Minibinder edits against an antibiotic biosynthesis monooxygenase from the Terrabacteria group

Target: MILVRTWFRTKWGAASTVVELLKGISTTLEAARRARIYTDLSGELFTVTWETEWPSLAAYEAAFEEIRQGDEYRELMTEIVDLVQTGGREYLLQRWPEG

Starting binder: GEEEEEGGEEEDEEEKEALVAALREVADELQAAIDAGASGDELKALASKLFAAYVAVLRHLNQLPIGRRNDPEVEEAAERQREVQAELKRARQQ

Folding the sequences together gives this model.
């Protein structure tokens, strides 16, 4: 089991819109599993973090290849490009619980 | 100018109402297609149309002053949209 964490540093005032976009895409995409969305409580302001869980990195890579070619992802990226300043992606191995 | 500012809130509300109505209509259309056992291609097209309608609502809200971006009708319609997408997602995983 792995956690894929994608984070965005949004422009001033844009974090809530990014959150809503991510809520929408998370329920729309077949492969988006157990999505959780966080915003900064402390640390760098206007940071939105999107987490999803996957059986393996290979499963994520295969699913994301399909997602990247879809209309919904294109719509999302069209909107997000103007709302975020930078971002990153982290992959974490889940050690507990096992699954 | 001044005319835009004075009439803008009423026009913003009318635009919001139209976008929310369009979103609800597509959500109902997708739900009906799921219930009718529509083809995978038809369901995929409707799911994409539904997400695009949701994005249009969010784009409109993002153009409003921050204090006007919380709207109960939008929240209800967004939740409805997510419910229908989740139902489709479950149906496809069989």
């Amino acid at each position: 089991m792995i956690l894929v964490r994608t984070w965005f540093r949004t422009k001033w005032g844009a974090a809530s819109t990014v959150v809503e976009l991510l809520k929408g895409i998370s329920t729309t995409l077949e492969a988006a599993r157990r999505a959780r969305i966080y915003t900064d409580l402390s640390g760098e302001l206007f940071t939105v973090t999107w987490e999803t869980e996957w059986p393996s990195l290979a499963a994520y890579e295969a699913a994301f290849e399909e997602i990247r070619q879809g209309d919904e992802y294109r719509e999302l990226m069209t909107e997000i490009v103007d709302l975020v300043q930078t971002g990153g992606r982290e992959y974490l191995l889940q050690r507990w619980p096992e699954g | 100018g001044e005319e835009e500012e004075e009439g803008g809130e009423e026009e913003d509300e009318e635009e919001k109402e139209a976008l929310v109505a369009a979103l609800r209509e597509v959500a109902d259309e997708l739900q009906a297609a799921i219930d009718a056992g529509a083809s995978g291609d038809e369901l995929k097209a409707l799911a994409s149309k539904l997400f695009a309608a949701y994005v249009a609502v969010l784009r409109h809200l993002n153009q409003l002053p921050i204090g006007r971006r919380n709207d109960p009708e939008v929240e209800e319609a967004a939740e409805r949209q997510r419910e229908v997408q989740a139902e489709l997602k479950r149906a496809r995983q069989q």

All structures and effects on binding here are computed predictions, not measurements.

1. The edits are arginine 82 to tyrosine and lysine 89 to glutamine, in the binder's third helix. Arg82 lies against target Lys23 and Thr27; Lys89 hydrogen-bonds to the backbone of target Ser26, Leu29 and Ala32. When the pair is modeled, the complex is destabilized relative to the starting design, which remains the baseline. No reliable pose emerges, but glutamine may be too short for those backbone bonds.

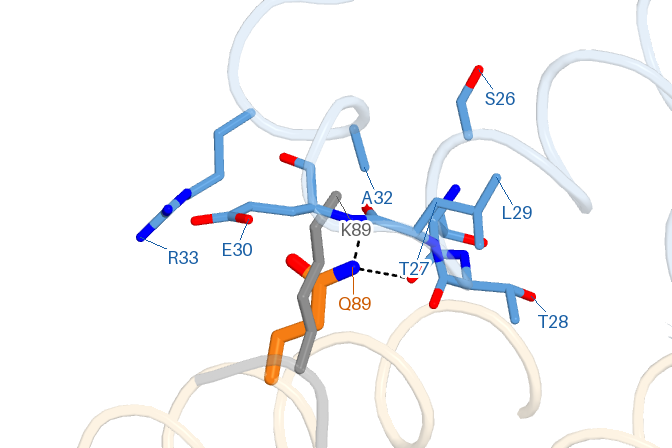
Lysine 89 to glutamine near target Ser26, Leu29 and Ala32, with the old side chain gray, the new orange and target residues blue. Each close-up shows one of several predicted models, with close polar atoms joined by dashes; some don't hold up in repeat predictions, and the text doesn't count them.

2. This mutant takes tyrosine 54 to valine and arginine 82 to lysine. Tyr54, in the second helix, hydrogen-bonds to target Glu20 and covers Gly24; Arg82 sits near the target's like-charged Lys23. The mutant is predicted to bind much worse, and its placement is uncertain. Valine lacks tyrosine's reach and hydroxyl, while lysine retains the possible repulsion.

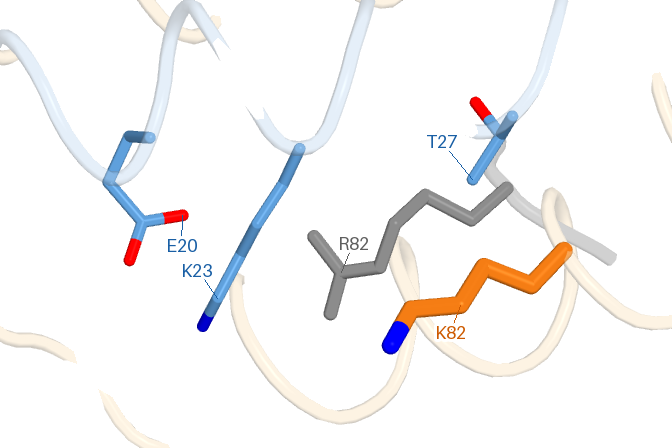
Arginine 82 to lysine beside target Glu20, Lys23 and Thr27.

3. Arginine 59 goes to aspartate and arginine 82 to glutamate. Arg59, in the second helix, forms a salt bridge with target Glu79, and Arg82 neighbors target Lys23. As long as both edits are included, the binder is expected to underperform the baseline badly. It docks unconvincingly, perhaps because both new acids face a surface rich in glutamates.

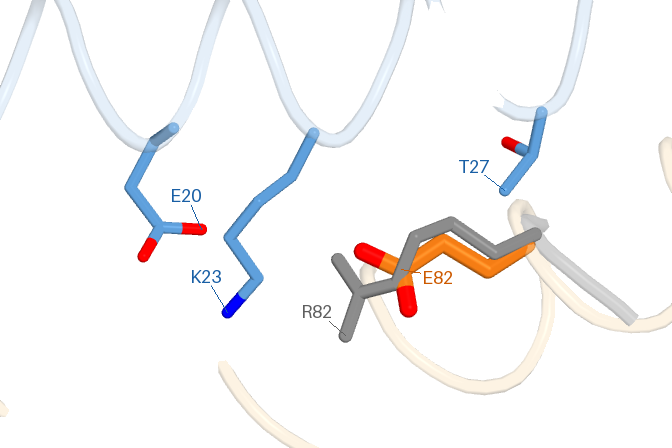
Arginine 82 to glutamate, overlaid on the baseline pose, near target Glu20 and Lys23.

4. The edits are phenylalanine 51 to leucine and lysine 89 to tryptophan. Phe51 nestles between two target helices, against Gly24, Ile25, Thr28, Glu72 and Glu75, while Lys89 bonds to target backbone. The computed result is a large regression, with no dependable pose. Leucine may underfill the groove, and tryptophan cannot imitate lysine's flexible, charged tip.

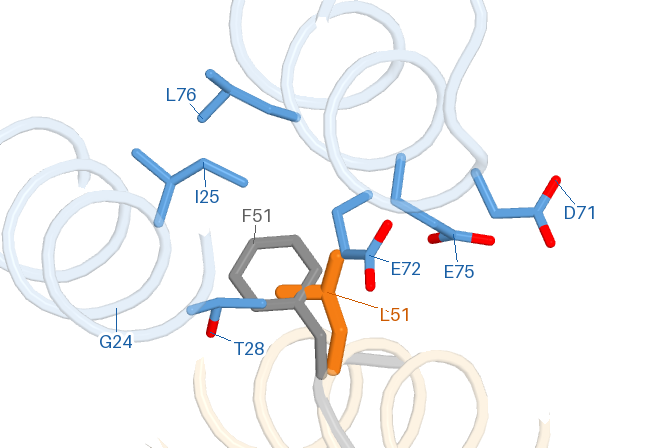
Phenylalanine 51 to leucine, overlaid on the baseline pose, among target Gly24, Ile25, Thr28 and Glu72.

5. Alanine 86 becomes leucine and arginine 92 becomes tyrosine, both in the third helix. Ala86 grazes target Thr27, and Arg92 pairs with target Glu30. Bearing these edits, the binder is predicted to bind less strongly. Its position is unresolved, though losing the salt bridge is a plausible cost.

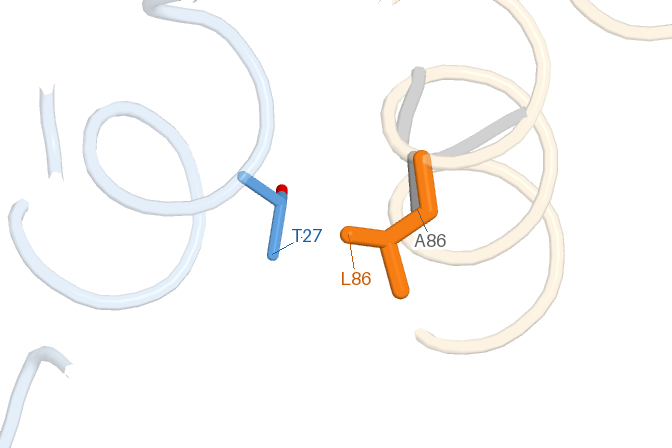
Alanine 86 to leucine, overlaid on the baseline pose, beside target Thr27.

6. This mutant takes arginine 59 to lysine and glutamine 93 to asparagine. Arg59 pairs with target Glu79; Gln93, near the binder's end, only brushes target Glu30. Were the binder to take on both, the predicted result would be a loss of binding. No trustworthy pose explains why such conservative edits hurt.

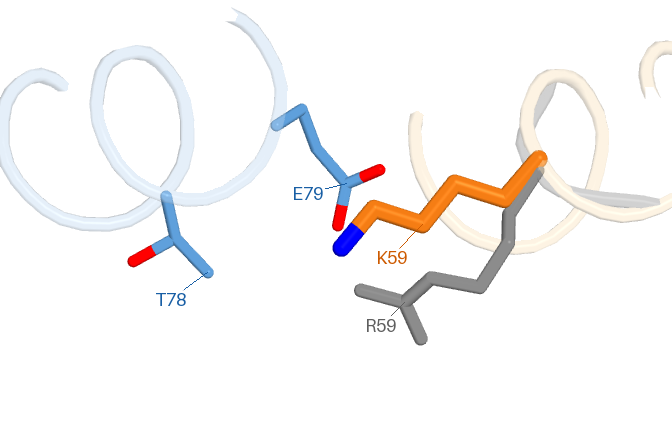
Arginine 59 to lysine, overlaid on the baseline pose, near target Thr78 and Glu79.

7. The edits are alanine 52 to serine and asparagine 62 to histidine, in the second helix. Ala52 skims target Glu75, and Asn62 hydrogen-bonds to target Thr17. When they are modeled, the complex is greatly stabilized, and this mutant becomes the baseline. Ser52 donates a hydrogen bond to target Glu75. His62 keeps the bond to target Thr17 and adds packing against Ala14 and Leu83. Both residues seem to fit more closely, and their contributions cannot be separated.

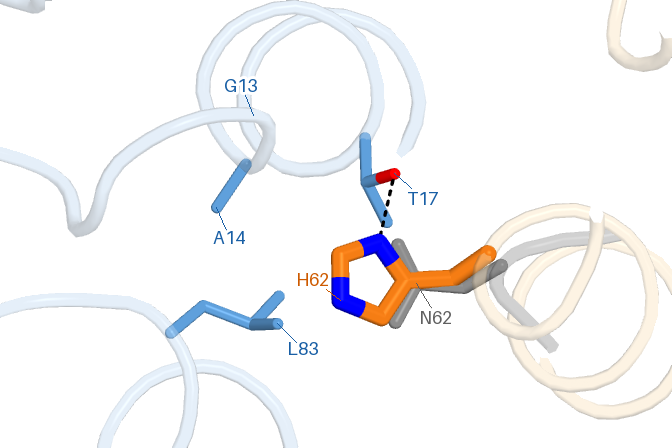
Asparagine 62 to histidine among target Ala14, Thr17 and Leu83.

8. Serine 52 goes to methionine and arginine 69 to glutamine. Ser52 bonds to target Glu75, and Arg69, in a binder loop, bonds to the backbone of target Gly13. The mutant probably binds far worse, and the prediction settles on no pose. Methionine has no hydroxyl to offer, and glutamine may fall short of the backbone.

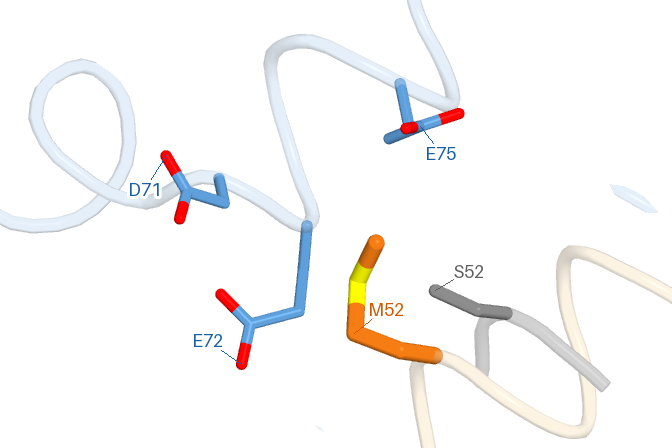
Serine 52 to methionine near target Asp71, Glu72 and Glu75.

9. The edits are glutamine 81 to phenylalanine and arginine 82 to tyrosine. Gln81 hardly reaches target Thr28, and Arg82 lies against target Lys23 and Thr27. With both included, the binder is expected to outbind the baseline, and replaces it. Phe81 covers target Gly24 and Tyr82 rests on Thr27, although binder Tyr54 loses a hydrogen bond to target Glu20. Glycine leaves room for a flat ring, and removing a positive charge beside target Lys23 may also help. Tyr82 also appears in mutant 1, so its partner edit or the older background likely explains that loss.

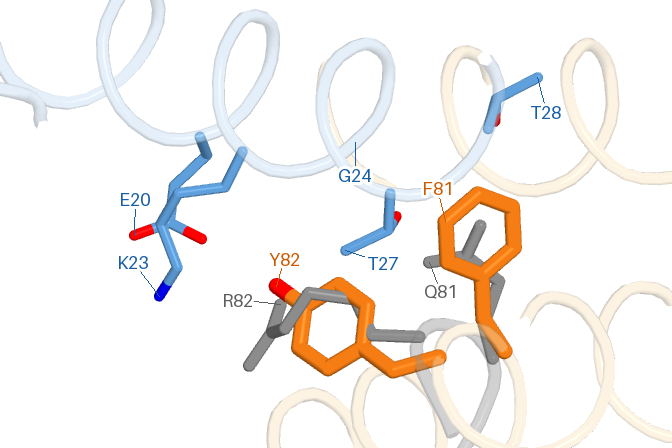
Glutamine 81 to phenylalanine and arginine 82 to tyrosine near target Lys23, Gly24 and Thr27.

10. This mutant takes leucine 58 to valine, histidine 62 to asparagine and alanine 86 to leucine. Leu58 sits against target Glu20 and Leu21, His62 spans target Ala14, Thr17 and Leu83, and Ala86 has no lasting contact. The modeled result is a regression. Val58 keeps the same partners and Leu86 finds none, while Asn62 holds only target Thr17. Binder Gln85 also loses its bond to target Thr28. Thinner packing at position 62 is one likely cause.

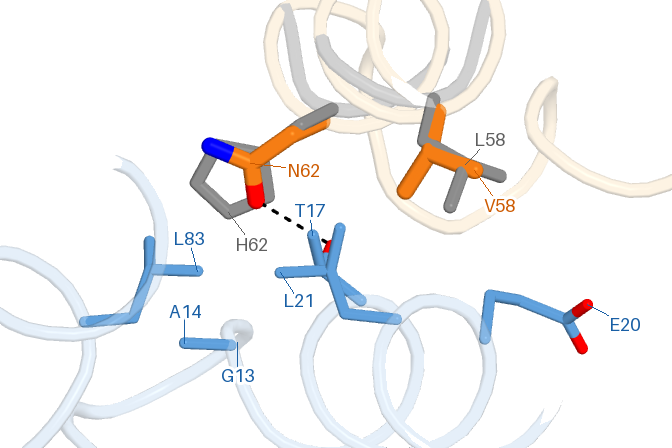
Histidine 62 to asparagine and leucine 58 to valine near target Thr17, Leu21 and Leu83.

11. Alanine 78 becomes phenylalanine, alanine 86 leucine and leucine 88 arginine. None of these third-helix residues touches the target consistently. Bearing the three edits, the binder is predicted to bind more strongly and becomes the baseline. Arg88 forms a salt bridge with target Glu30 and bonds to the backbone of Thr28; Phe78 just brushes target Glu20, and Leu86 stays clear. Binder Tyr54 and Tyr82 each gain a bond to target Glu20, while binder Phe51 trades target Glu75 and Leu76 for Thr28. Arg88 offers the most direct explanation, but is not tested alone.

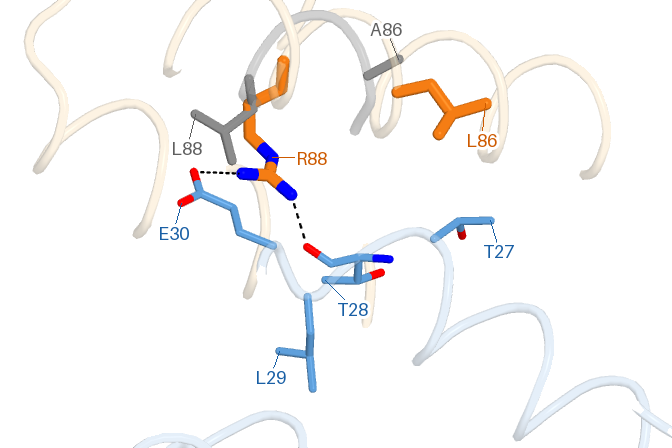
Leucine 88 to arginine and alanine 86 to leucine near target Thr28 and Glu30.

12. The edits are serine 52 to glutamine, arginine 69 to tyrosine and lysine 89 to histidine. Ser52 bonds to target Glu75, Arg69 to the backbone of target Gly13, and Lys89 to that of target Ser26, Thr27 and Leu29. Were the binder to adopt them, a loss of binding would be expected. Gln52 and Tyr69 lose their hydrogen bonds, and His89 bonds instead to the backbone of target Thr27 and Thr28. A new bond from binder Gln93 to target Glu30 apparently does not compensate.

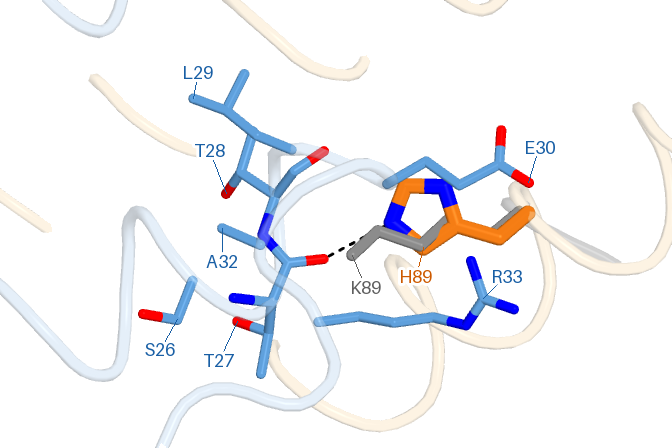
Lysine 89 to histidine beside target Ser26, Thr27, Thr28 and Leu29.

13. Phenylalanine 51 goes to leucine and phenylalanine 78 to threonine. Phe51 fills the groove at target Gly24, Ile25, Thr28 and Glu72; Phe78 grazes target Glu20. When these are modeled, the complex is strongly destabilized and its geometry is unclear. Phe78 contributes so little contact that suspicion falls on Leu51, as in mutant 4.

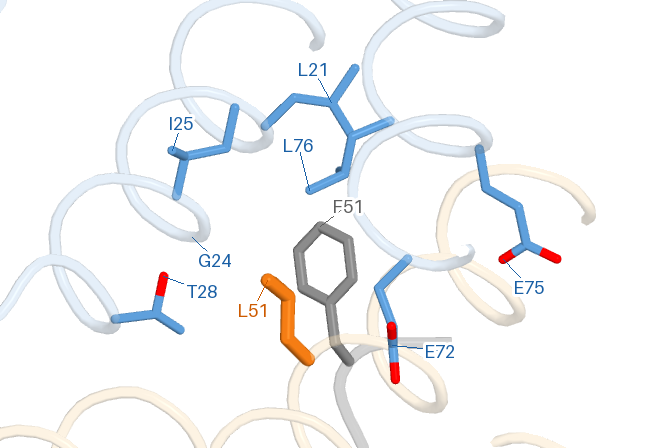
Phenylalanine 51 to leucine near target Gly24, Ile25, Thr28 and Glu72.

14. This mutant takes phenylalanine 51 to tyrosine, leucine 58 to phenylalanine and arginine 92 to asparagine. Phe51 occupies the groove, Leu58 meets target Glu20 and Leu21, and Arg92 pairs with target Glu30. Binding is predicted to be much worse, without a credible pose. The larger residues may crowd the interface, and asparagine cannot form the salt bridge.

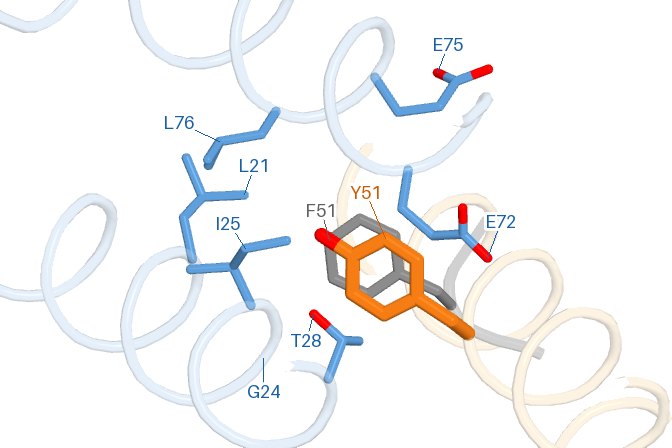
Phenylalanine 51 to tyrosine among target Ile25, Thr28, Glu72 and Leu76.

15. The edits are phenylalanine 78 to arginine and glutamine 85 to methionine. Phe78 skims target Glu20; Gln85 lies against target Thr27 and hydrogen-bonds to Thr28. With both included, the binder is expected to underperform the baseline. Arg78 gains a salt bridge to target Glu20, but binder Tyr54 loses a bond there. Met85 keeps only target Thr27, and binder Phe51 and Arg88 lose contacts with target Thr28. Loosening around that threonine seems to outweigh the new charge pair.

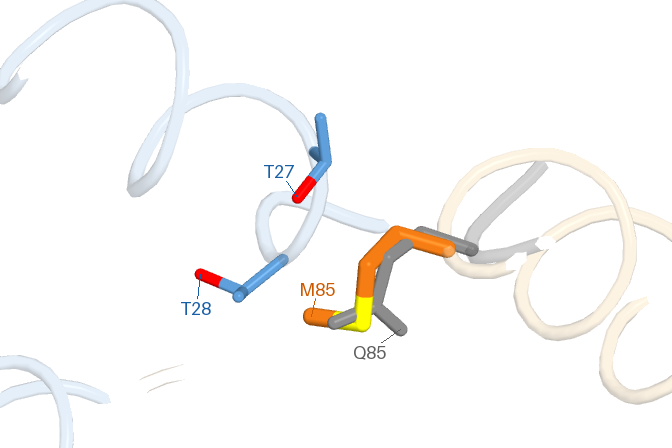
Glutamine 85 to methionine beside target Thr27 and Thr28.

16. Serine 48 becomes glutamate, phenylalanine 81 isoleucine and tyrosine 82 glutamate. Ser48 touches target Glu72, Phe81 covers target Gly24, and Tyr82 bonds to target Glu20 while resting on Lys23 and Thr27. The computed result is a severe regression, with no convincing pose. Two rings disappear, and each new acid may be repelled by a target glutamate.

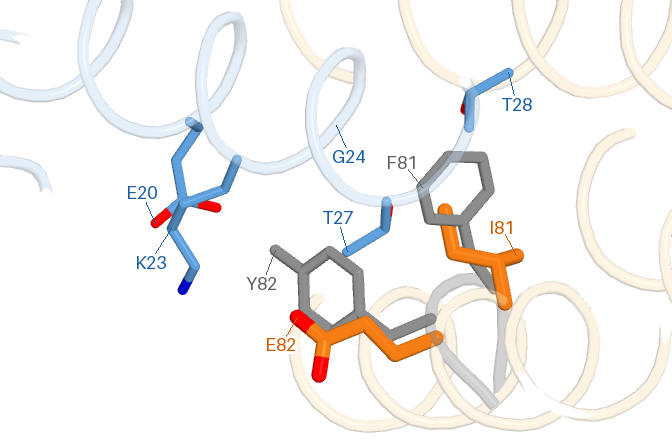
Tyrosine 82 to glutamate and phenylalanine 81 to isoleucine, overlaid on the baseline pose, near target Glu20 and Gly24.

17. The edits are phenylalanine 51 to arginine and arginine 92 to leucine. Phe51 sits in the groove by target Ile25, and Arg92 pairs with target Glu30. Bearing both, the binder is predicted to bind far less strongly. The pose shifts: Arg51 leaves the groove for salt bridges with target Glu72 and Glu75, Leu92 has no stable contact, and binder Ser52 and Tyr54 lose hydrogen bonds. Surface charge pairs appear to be a poor substitute for the ring's packing.

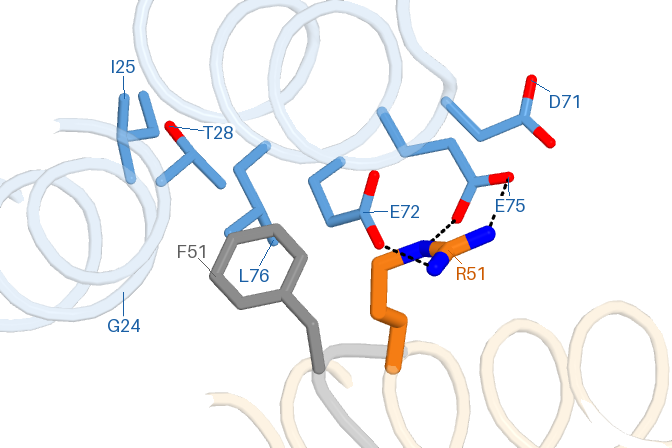
Phenylalanine 51 to arginine near target Asp71, Glu72 and Glu75.

18. Phenylalanine 51 goes to alanine and histidine 62 to tyrosine. Phe51 fills the groove, and His62 fits against target Ala14, Thr17 and Leu83. Were the binder to take on both, the predicted loss of binding would be large. The placement is unreliable; alanine presumably leaves a cavity, and tyrosine may be too long for histidine's site.

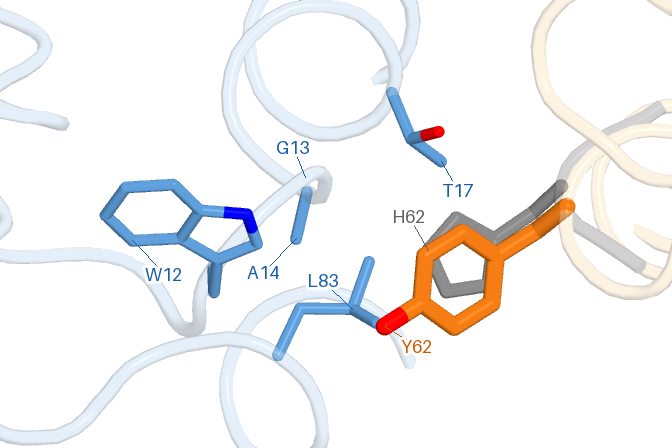
Histidine 62 to tyrosine near target Ala14, Thr17 and Leu83.

19. The edits are phenylalanine 81 to isoleucine, glutamine 85 to alanine and arginine 92 to isoleucine. The old residues engage target Gly24, Thr27 and Thr28, and Glu30, respectively. When the three are modeled, the complex is greatly destabilized. Ile81 loses steady contact, Ala85 and Ile92 only graze the target, and binder Lys89 lets go of target Thr27. Much of the third helix's grip seems to be gone.

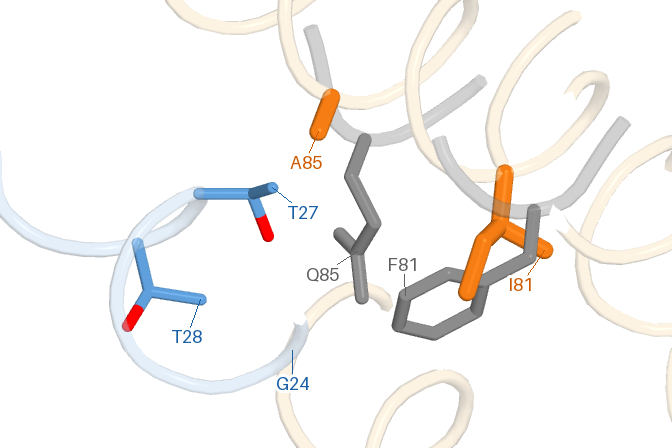
Glutamine 85 to alanine and phenylalanine 81 to isoleucine near target Gly24, Thr27 and Thr28.

The best design is mutant 11, which carries forward the edits of mutants 7 and 9. It has a confidently modeled interface and is predicted to bind far better than the start.

Final binder: GEEEEEGGEEEDEEEKEALVAALREVADELQAAIDAGASGDELKALASKLFSAYVAVLRHLHQLPIGRRNDPEVEEAFERFYEVQLERKRARQQ

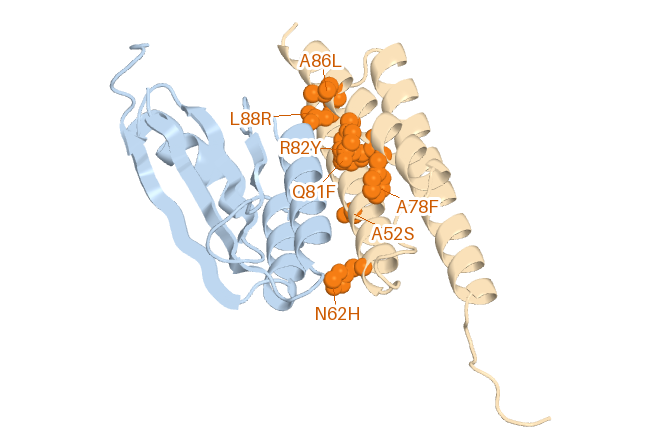
The whole final complex, target pale blue and binder pale orange, with side chains that differ from the start as orange spheres.

The predictions favor binder rings around target Gly24: Phe51 in the groove, with Tyr54 and Phe81 alongside and Tyr82 bonding to target Glu20. Binder Leu58 supplies aliphatic packing on target Leu21, and His62 combines packing with a bond to target Thr17. Hydrogen-bond donors of suitable length surround this core: binder Ser52 for target Glu75, Gln85 for target Thr28, and Arg69 and Lys89 for exposed target backbone. Binder arginines answer the target's acids, position 59 at Glu79 and positions 88 and 92 at Glu30.

The predictions disfavor replacing binder Phe51, placing acids opposite the target's glutamates, removing Arg92, and gaining a salt bridge at the expense of existing packing and hydrogen bonds. Since every mutant combines edits, these preferences for individual positions remain inferences.